The target was a bacterial pseudouridine synthase: MGYFQEKNKVRLNKWIASQGICSRREADRLIEAGKVTVNGEAVTSLGTKINPYKDKVGYTFDPESFRSAKTTVVLNKPDGFVVTASEEEGANIYSLTAGLPDDCRPVGRLDKDSSGIIILTNDTSLPAKIIGEGTHCEKEYFVKTTLTISDPALDKLRHGVKILDDTTLPARIRRESADSFYITLVEGKNRQIRRMCRKVGASVETLIRVRIGNVRIGNLQSGQWRQLTPEELSYFDGL

The starting binder was a nanobody of 113 residues: DVQLQASGGGSVQAGGSLRLSCVASQNISSIEVLGWYRQVPGSQRERVALIFKKTKIYAGSVEGRFTISRDNAKNSIYLQMNNLKPEDSAVYYCRADEKKPYWGQGTQVTVSS

This is the structural model for those sequences.
Amino acid sequence: MGYFQEKNKVRLNKWIASQGICSRREADRLIEAGKVTVNGEAVTSLGTKINPYKDKVGYTFDPESFRSAKTTVVLNKPDGFVVTASEEEGANIYSLTAGLPDDCRPVGRLDKDSSGIIILTNDTSLPAKIIGEGTHCEKEYFVKTTLTISDPALDKLRHGVKILDDTTLPARIRRESADSFYITLVEGKNRQIRRMCRKVGASVETLIRVRIGNVRIGNLQSGQWRQLTPEELSYFDGL
Amino acid sequence: DVQLQASGGGSVQAGGSLRLSCVASQNISSIEVLGWYRQVPGSQRERVALIFKKTKIYAGSVEGRFTISRDNAKNSIYLQMNNLKPEDSAVYYCRADEKKPYWGQGTQVTVSS
Repeated sequence: MGYFQEKNKVRLNKWIASQGICSRREADRLIEAGKVTVNGEAVTSLGTKINPYKDKVGYTFDPESFRSAKTTVVLNKPDGFVVTASEEEGANIYSLTAGLPDDCRPVGRLDKDSSGIIILTNDTSLPAKIIGEGTHCEKEYFVKTTLTISDPALDKLRHGVKILDDTTLPARIRRESADSFYITLVEGKNRQIRRMCRKVGASVETLIRVRIGNVRIGNLQSGQWRQLTPEELSYFDGL
Repeated sequence: DVQLQASGGGSVQAGGSLRLSCVASQNISSIEVLGWYRQVPGSQRERVALIFKKTKIYAGSVEGRFTISRDNAKNSIYLQMNNLKPEDSAVYYCRADEKKPYWGQGTQVTVSS
């Protein structure tokens, strides 16, 4: 019994996470805040171990509220921030999203030198709906070129151009000015818009993702984020 | 490891001002992301202000009232907080992102009505 009881001890933060309540990191925060009890007494020491067969873990909050809570936000990413799980030095989007649950992850990518909206979520059902092939989830971008872009060039972009080993799908384009336009895609090949523009003799100066489905950048300021509305979330449910 | 020492917190009446300071244990000139975060007990830590190169980013609730700055010669990061409100009461933490995030120990700000 002693050997099995010692072997059955687990760290409190790991136990809380295994119950589906929150991440291990969030469990540590709850422990430090005195919101977790063991056998009726508050425990604030990180690294506390418990025997799940003998000890009773309690909470000063409703754990079902945590367990069922999903968080989905849209961030207006400034250029220069990286969308990655990499431990490389430099700016990454997690510096901008402190306060979100640790299991919130970006859906899709946005190049370091691009700006605009990206969705982060801990709802594992959403990524396939947003970036999955065949979903028809539109992504709209504002593009500013370094020089004037001709109407024939835009027509080529509308019909598709050969990039990498494939021809891009037809795209909806709305001219904004002599050197700017909006383009709507339902695919996301590596640096696709930049490669498309290069194929028609244009260079991209500014690239901003302004819409994902019915989620629009609107007045969301650079570096800010907000929760998706129920209407925005239900749009992806219908895809 | 970067060690960060935050100071300058205290108690102040609503409408007042405070200046937080954070001194780093090493040269910060090569650190691209520096920031101030705050936490109310029982809540998650939130971003208040951040510097990335020449860009400064603020939480909407503090924009126009708070100013983040850095002084590379003194290895220091500052947060000037003006027109303080009771909802600004929190423990404020400075942060430096090098290989991974490094946090200061925090300094308490209490704003009374």

The site consisted of target loop residues P78 to F81, G90, A91, A98 to D102 and S222, helical S95 and L96, and the strand from G223 to W225. Numbering runs sequentially along each chain and follows no antibody scheme. All structures and binding outcomes here were computed, and none was measured in an assay.

At the start, the nanobody's V33 in CDR1 rested on target A91. In CDR2, L50 lay against target S95, F52 against G80, F81 and A91, and I57 against F81 and G223, while the Y58 backbone hydrogen-bonded to Q224. D97 in CDR3 hydrogen-bonded to target S95. Framework residues Y37, R45 and R47 bonded to the target backbone at S95, G99 and G223, respectively. Each round mutated the reference, meaning the best design so far, and was compared with it.

The first round tested R95I in CDR3, and the variant was predicted to bind far worse. The binder's arginine had only grazed target S95 and A98, yet with isoleucine no reliable complex could be modelled. Such light contact does not explain so large a loss.

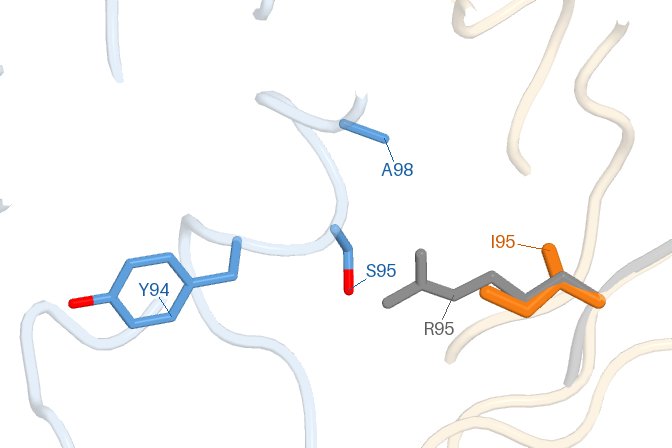
R95I overlaid on the reference pose near target Y94, S95 and A98, with the old side chain gray, the new one orange and target residues blue. Each close-up shows one of several predicted models, with close polar atoms joined by dashes; a bond that most other predictions lack is treated as absent in the text.

Once R95W/D97S was introduced, the predicted interaction weakened. The pair removed the arginine along with the aspartate that bonded to target S95, and the variant's placement was uncertain. Either mutation could have been responsible.

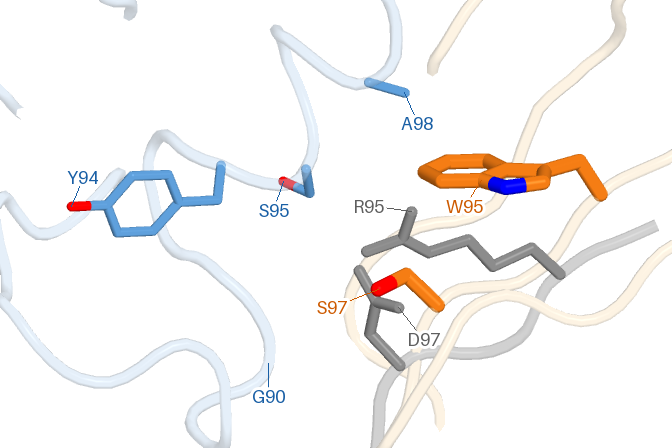
R95W/D97S near target G90, Y94, S95 and A98.

With F52K in the binder, predicted affinity fell sharply, and no dependable pose emerged. The phenylalanine had covered target G80, F81 and A91. A flexible, charged lysine probably suited that largely nonpolar surface less well than a flat ring.

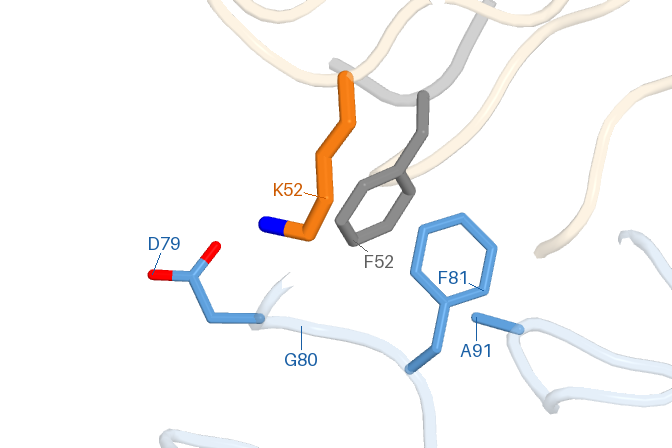
F52K near target D79, G80, F81 and A91.

The calculations placed F52H/I57H above the reference, and it became the new one. H52 kept the phenylalanine's contacts, consistent with a need for a ring there. H57 still touched target F81 but met P78 in place of G223. Binder L50 picked up target L96, while binder D97 lost its bond to S95. Imidazole rings pack well against proline and phenylalanine, which may have helped, but neither histidine could be credited alone.

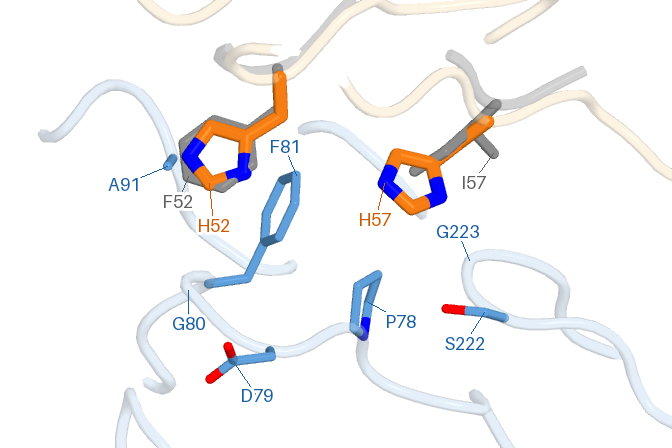
F52H/I57H among target P78, G80, F81, A91 and G223.

In the V33L variant, predicted recognition of the target was better, and the mutation was kept. Valine had reached only target A91, whereas the longer leucine also covered G90. Binder R95 gained a hydrogen bond to target S95, and binder D97 eased away from G90. An extra carbon plausibly filled space beside a loop with very small side chains.

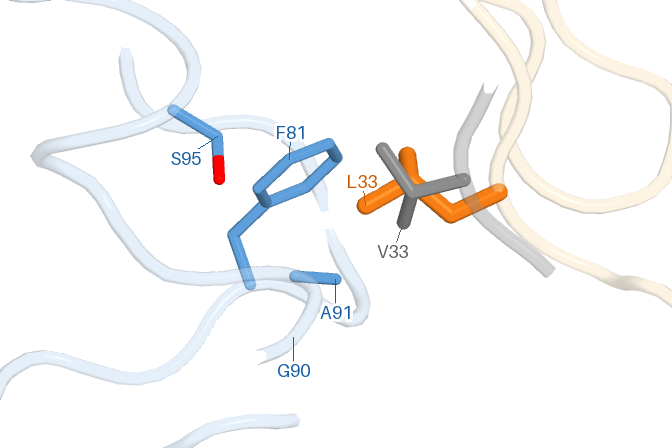
V33L near target F81, G90, A91 and S95.

The Y58F/E98D variant was expected to bind better and took over as the reference. Binder position 58 bonded to target Q224 through its backbone, so the bond survived removal of the hydroxyl. Binder position 98 had no consistent target contact before or after, and L50 lost its packing on target F81 and L96. These contacts did not account for the gain.

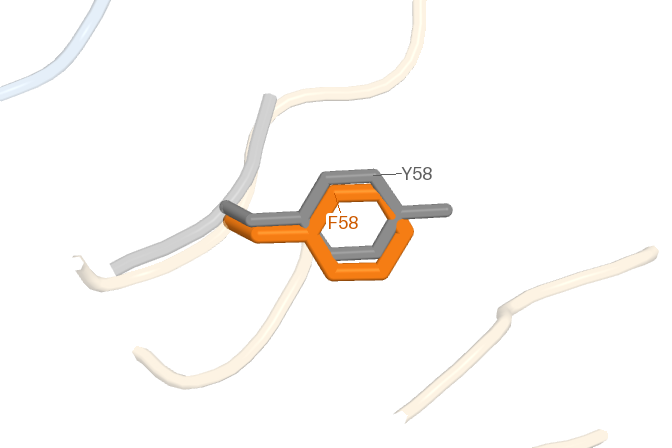
Y58F, with no target residue close enough to be drawn.

Once R95Q was introduced, the modelled interaction weakened greatly, leaving no trustworthy pose. By this stage the binder's arginine hydrogen-bonded to target S95 and the backbone of G90. Glutamine can also donate hydrogen bonds, but it is shorter and uncharged, so polarity alone was apparently not enough.

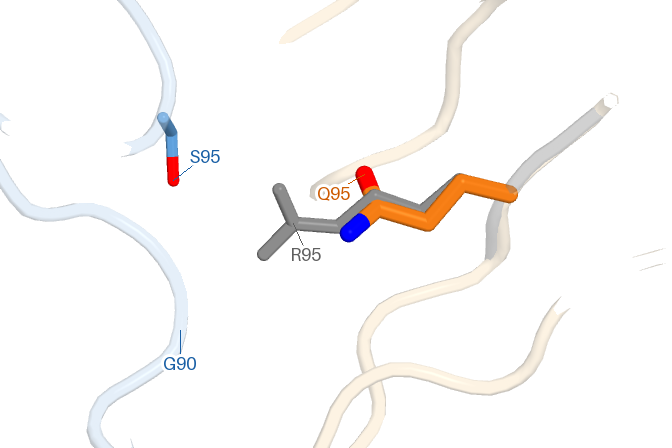
R95Q overlaid on the reference pose near target G90 and S95.

When D97Q was put into the binder, predicted affinity held about level, and the reference stayed. The aspartate had merely brushed target G90; glutamine packed against it and bonded to the backbone of target E88. Binder L33 traded target G90 for F81, and L50 regained L96. The new contacts brought no clear net benefit.

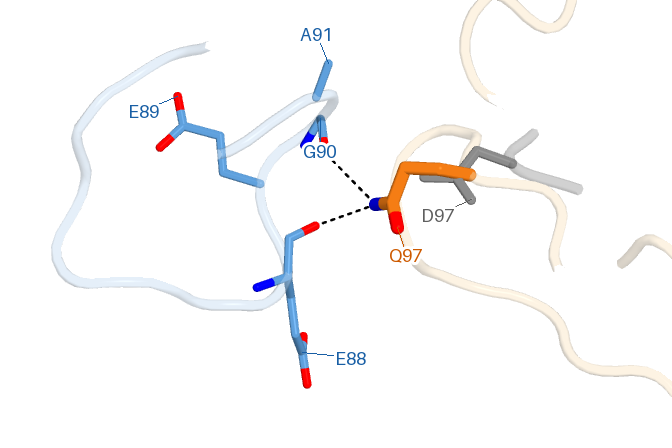
D97Q beside target E88, E89, G90 and A91.

R95M ranked far below the reference in predicted binding and could not be docked with certainty. Methionine is long and flexible, but its side chain cannot reproduce arginine's hydrogen bonds to target G90 and S95. Taken with the earlier replacements, this suggested that the charged guanidinium group mattered, along with reach.

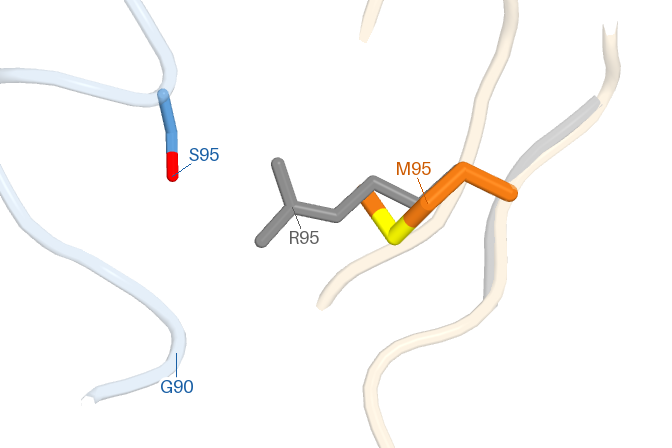
R95M overlaid on the reference pose near target G90 and S95.

In the H52V/F58T variant, computed recognition was much poorer, and the binding geometry was unresolved. Valine removed the ring over target G80, F81 and A91, while threonine could in principle have kept the backbone bond to Q224. The result fitted a preference for a ring at 52, although F58T might also have contributed.

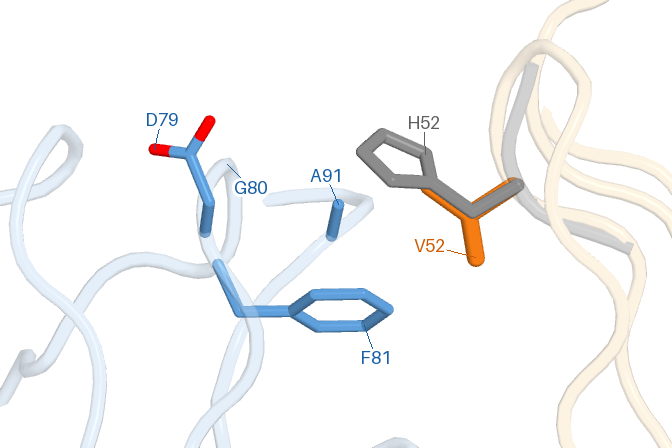
H52V overlaid on the reference pose near target D79, G80, F81 and A91.

The H57K variant was predicted to bind far worse, with no convincing pose. The histidine had been nestled against target P78, F81 and L96. Lysine probably lacked the compact shape for this hydrophobic patch and brought a charge that was costly to bury.

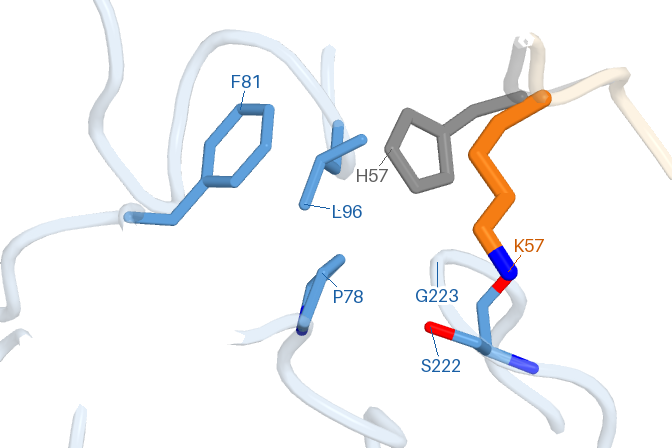
H57K overlaid on the reference pose near target P78, F81, L96 and G223.

Once A59M/P101I was introduced, the predicted interaction weakened markedly, and the complex became uncertain. Binder A59 had scarcely met target Q224, and binder P101 had no lasting target contact, so the contacts explained little. Added bulk in CDR2 or a looser CDR3 without its proline were possible causes.

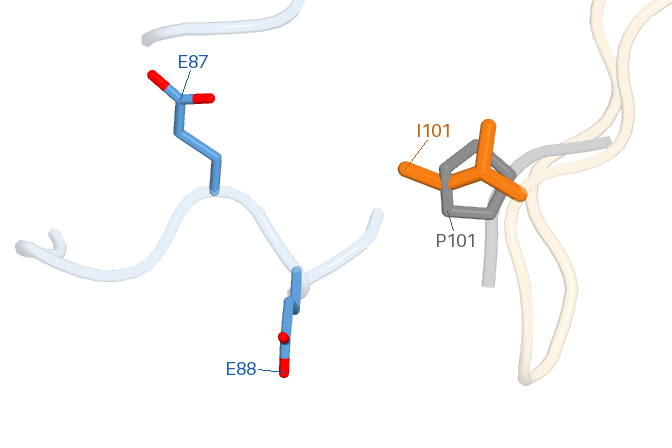
P101I overlaid on the reference pose near target E87 and E88.

With L33Y/L50I in the binder, expected affinity dropped steeply, and no pose could be relied on. L33 had fitted against target G90 and A91, and L50 against S95. Tyrosine may have been too large, or isoleucine's branching near the backbone may have spoiled the fit; the round could not separate them.

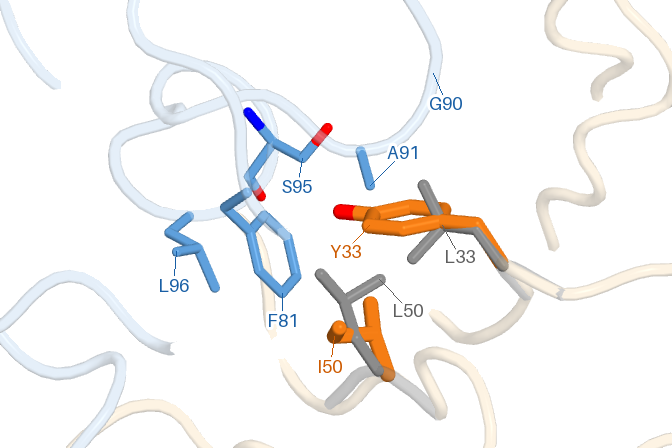
L33Y/L50I overlaid on the reference pose near target F81, G90, A91, S95 and L96.

The predictions put L33V/H57I, which restored both starting residues, far below the reference. V33 kept target A91 but lost G90, and I57 touched G223 in place of P78, F81 and L96. Binder R47 lost its hold on target L96 and bonded to Q224, binder E63 lost its bond to Q224, and binder D97 regained S95. The loss agreed with the earlier benefit of leucine at 33, but the share due to position 57 remained unknown.

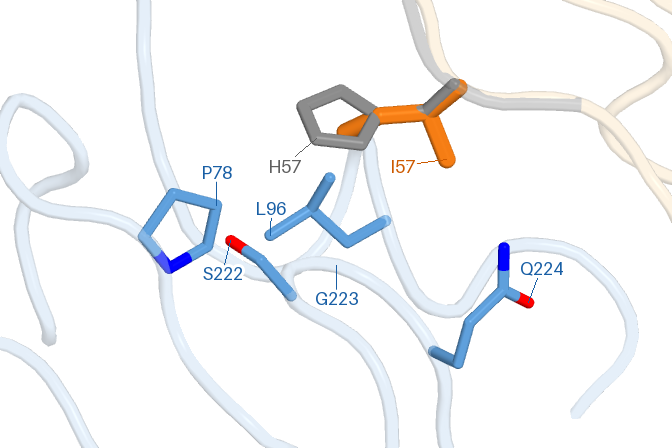
H57I near target P78, L96, G223 and Q224, with the old binder overlaid on the new pose.

In the L33F variant, predicted recognition was far poorer, and the binder found no well-defined position. Here an aromatic ring was the only change at the contact with target G90 and A91. Since valine had also done less well than leucine, the space seemed to suit a medium-sized aliphatic side chain.

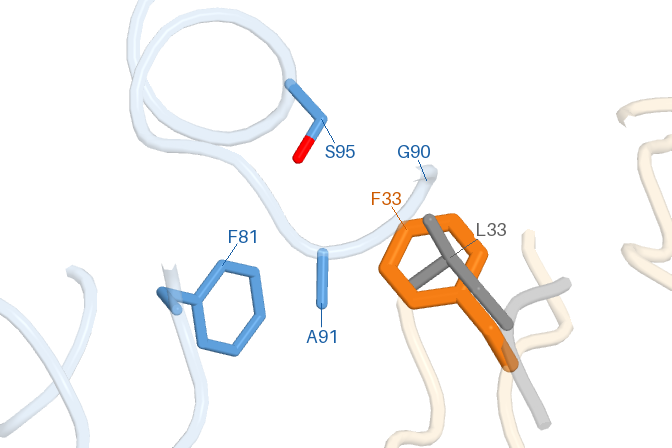
L33F near target F81, G90, A91 and S95.

The best design overall therefore carried V33L/F52H/I57H/Y58F/E98D. It was predicted to bind far better than the start, and its interface was modelled with confidence.

Its sequence was: DVQLQASGGGSVQAGGSLRLSCVASQNISSIELLGWYRQVPGSQRERVALIHKKTKHFAGSVEGRFTISRDNAKNSIYLQMNNLKPEDSAVYYCRADDKKPYWGQGTQVTVSS

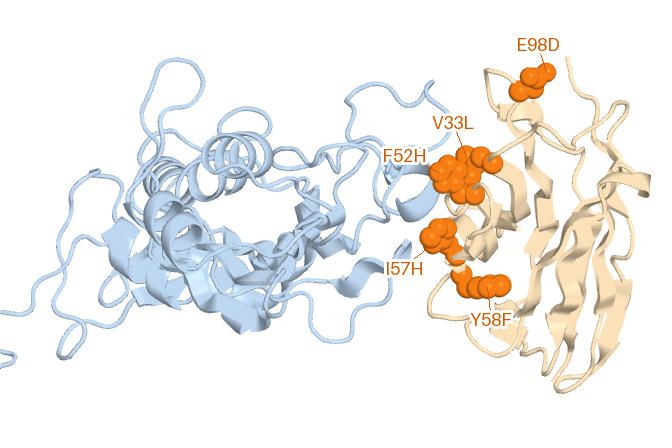
The final complex, with the target pale blue, the binder pale orange and the side chains that differ from the start as orange spheres.

For this target, the predictions favored close-fitting side chains around F81 and A91, supported by hydrogen bonds that often involved the backbone. The binder did best with leucine at 33 against target G90 and A91, a ring at 52 over G80, F81 and A91, and histidine at 57 against P78, F81 and L96, although the histidines at 52 and 57 were only introduced together. Arginine at binder position 95, bonded to target G90 and S95, outperformed every replacement tried.

The rest of the modelled interface came from binder L50 on target S95, the F58 backbone and E63 bonding to Q224, and framework Y37, Q44, R45 and R47 bonding to S95, D102, G99 and L96 with G223, respectively. Binder position 97 accepted either aspartate or glutamine. The predictions argued against lysine at 52 or 57, a smaller or aromatic side chain at 33, and loss of arginine at 95, and they suggested caution even where a residue made little direct contact.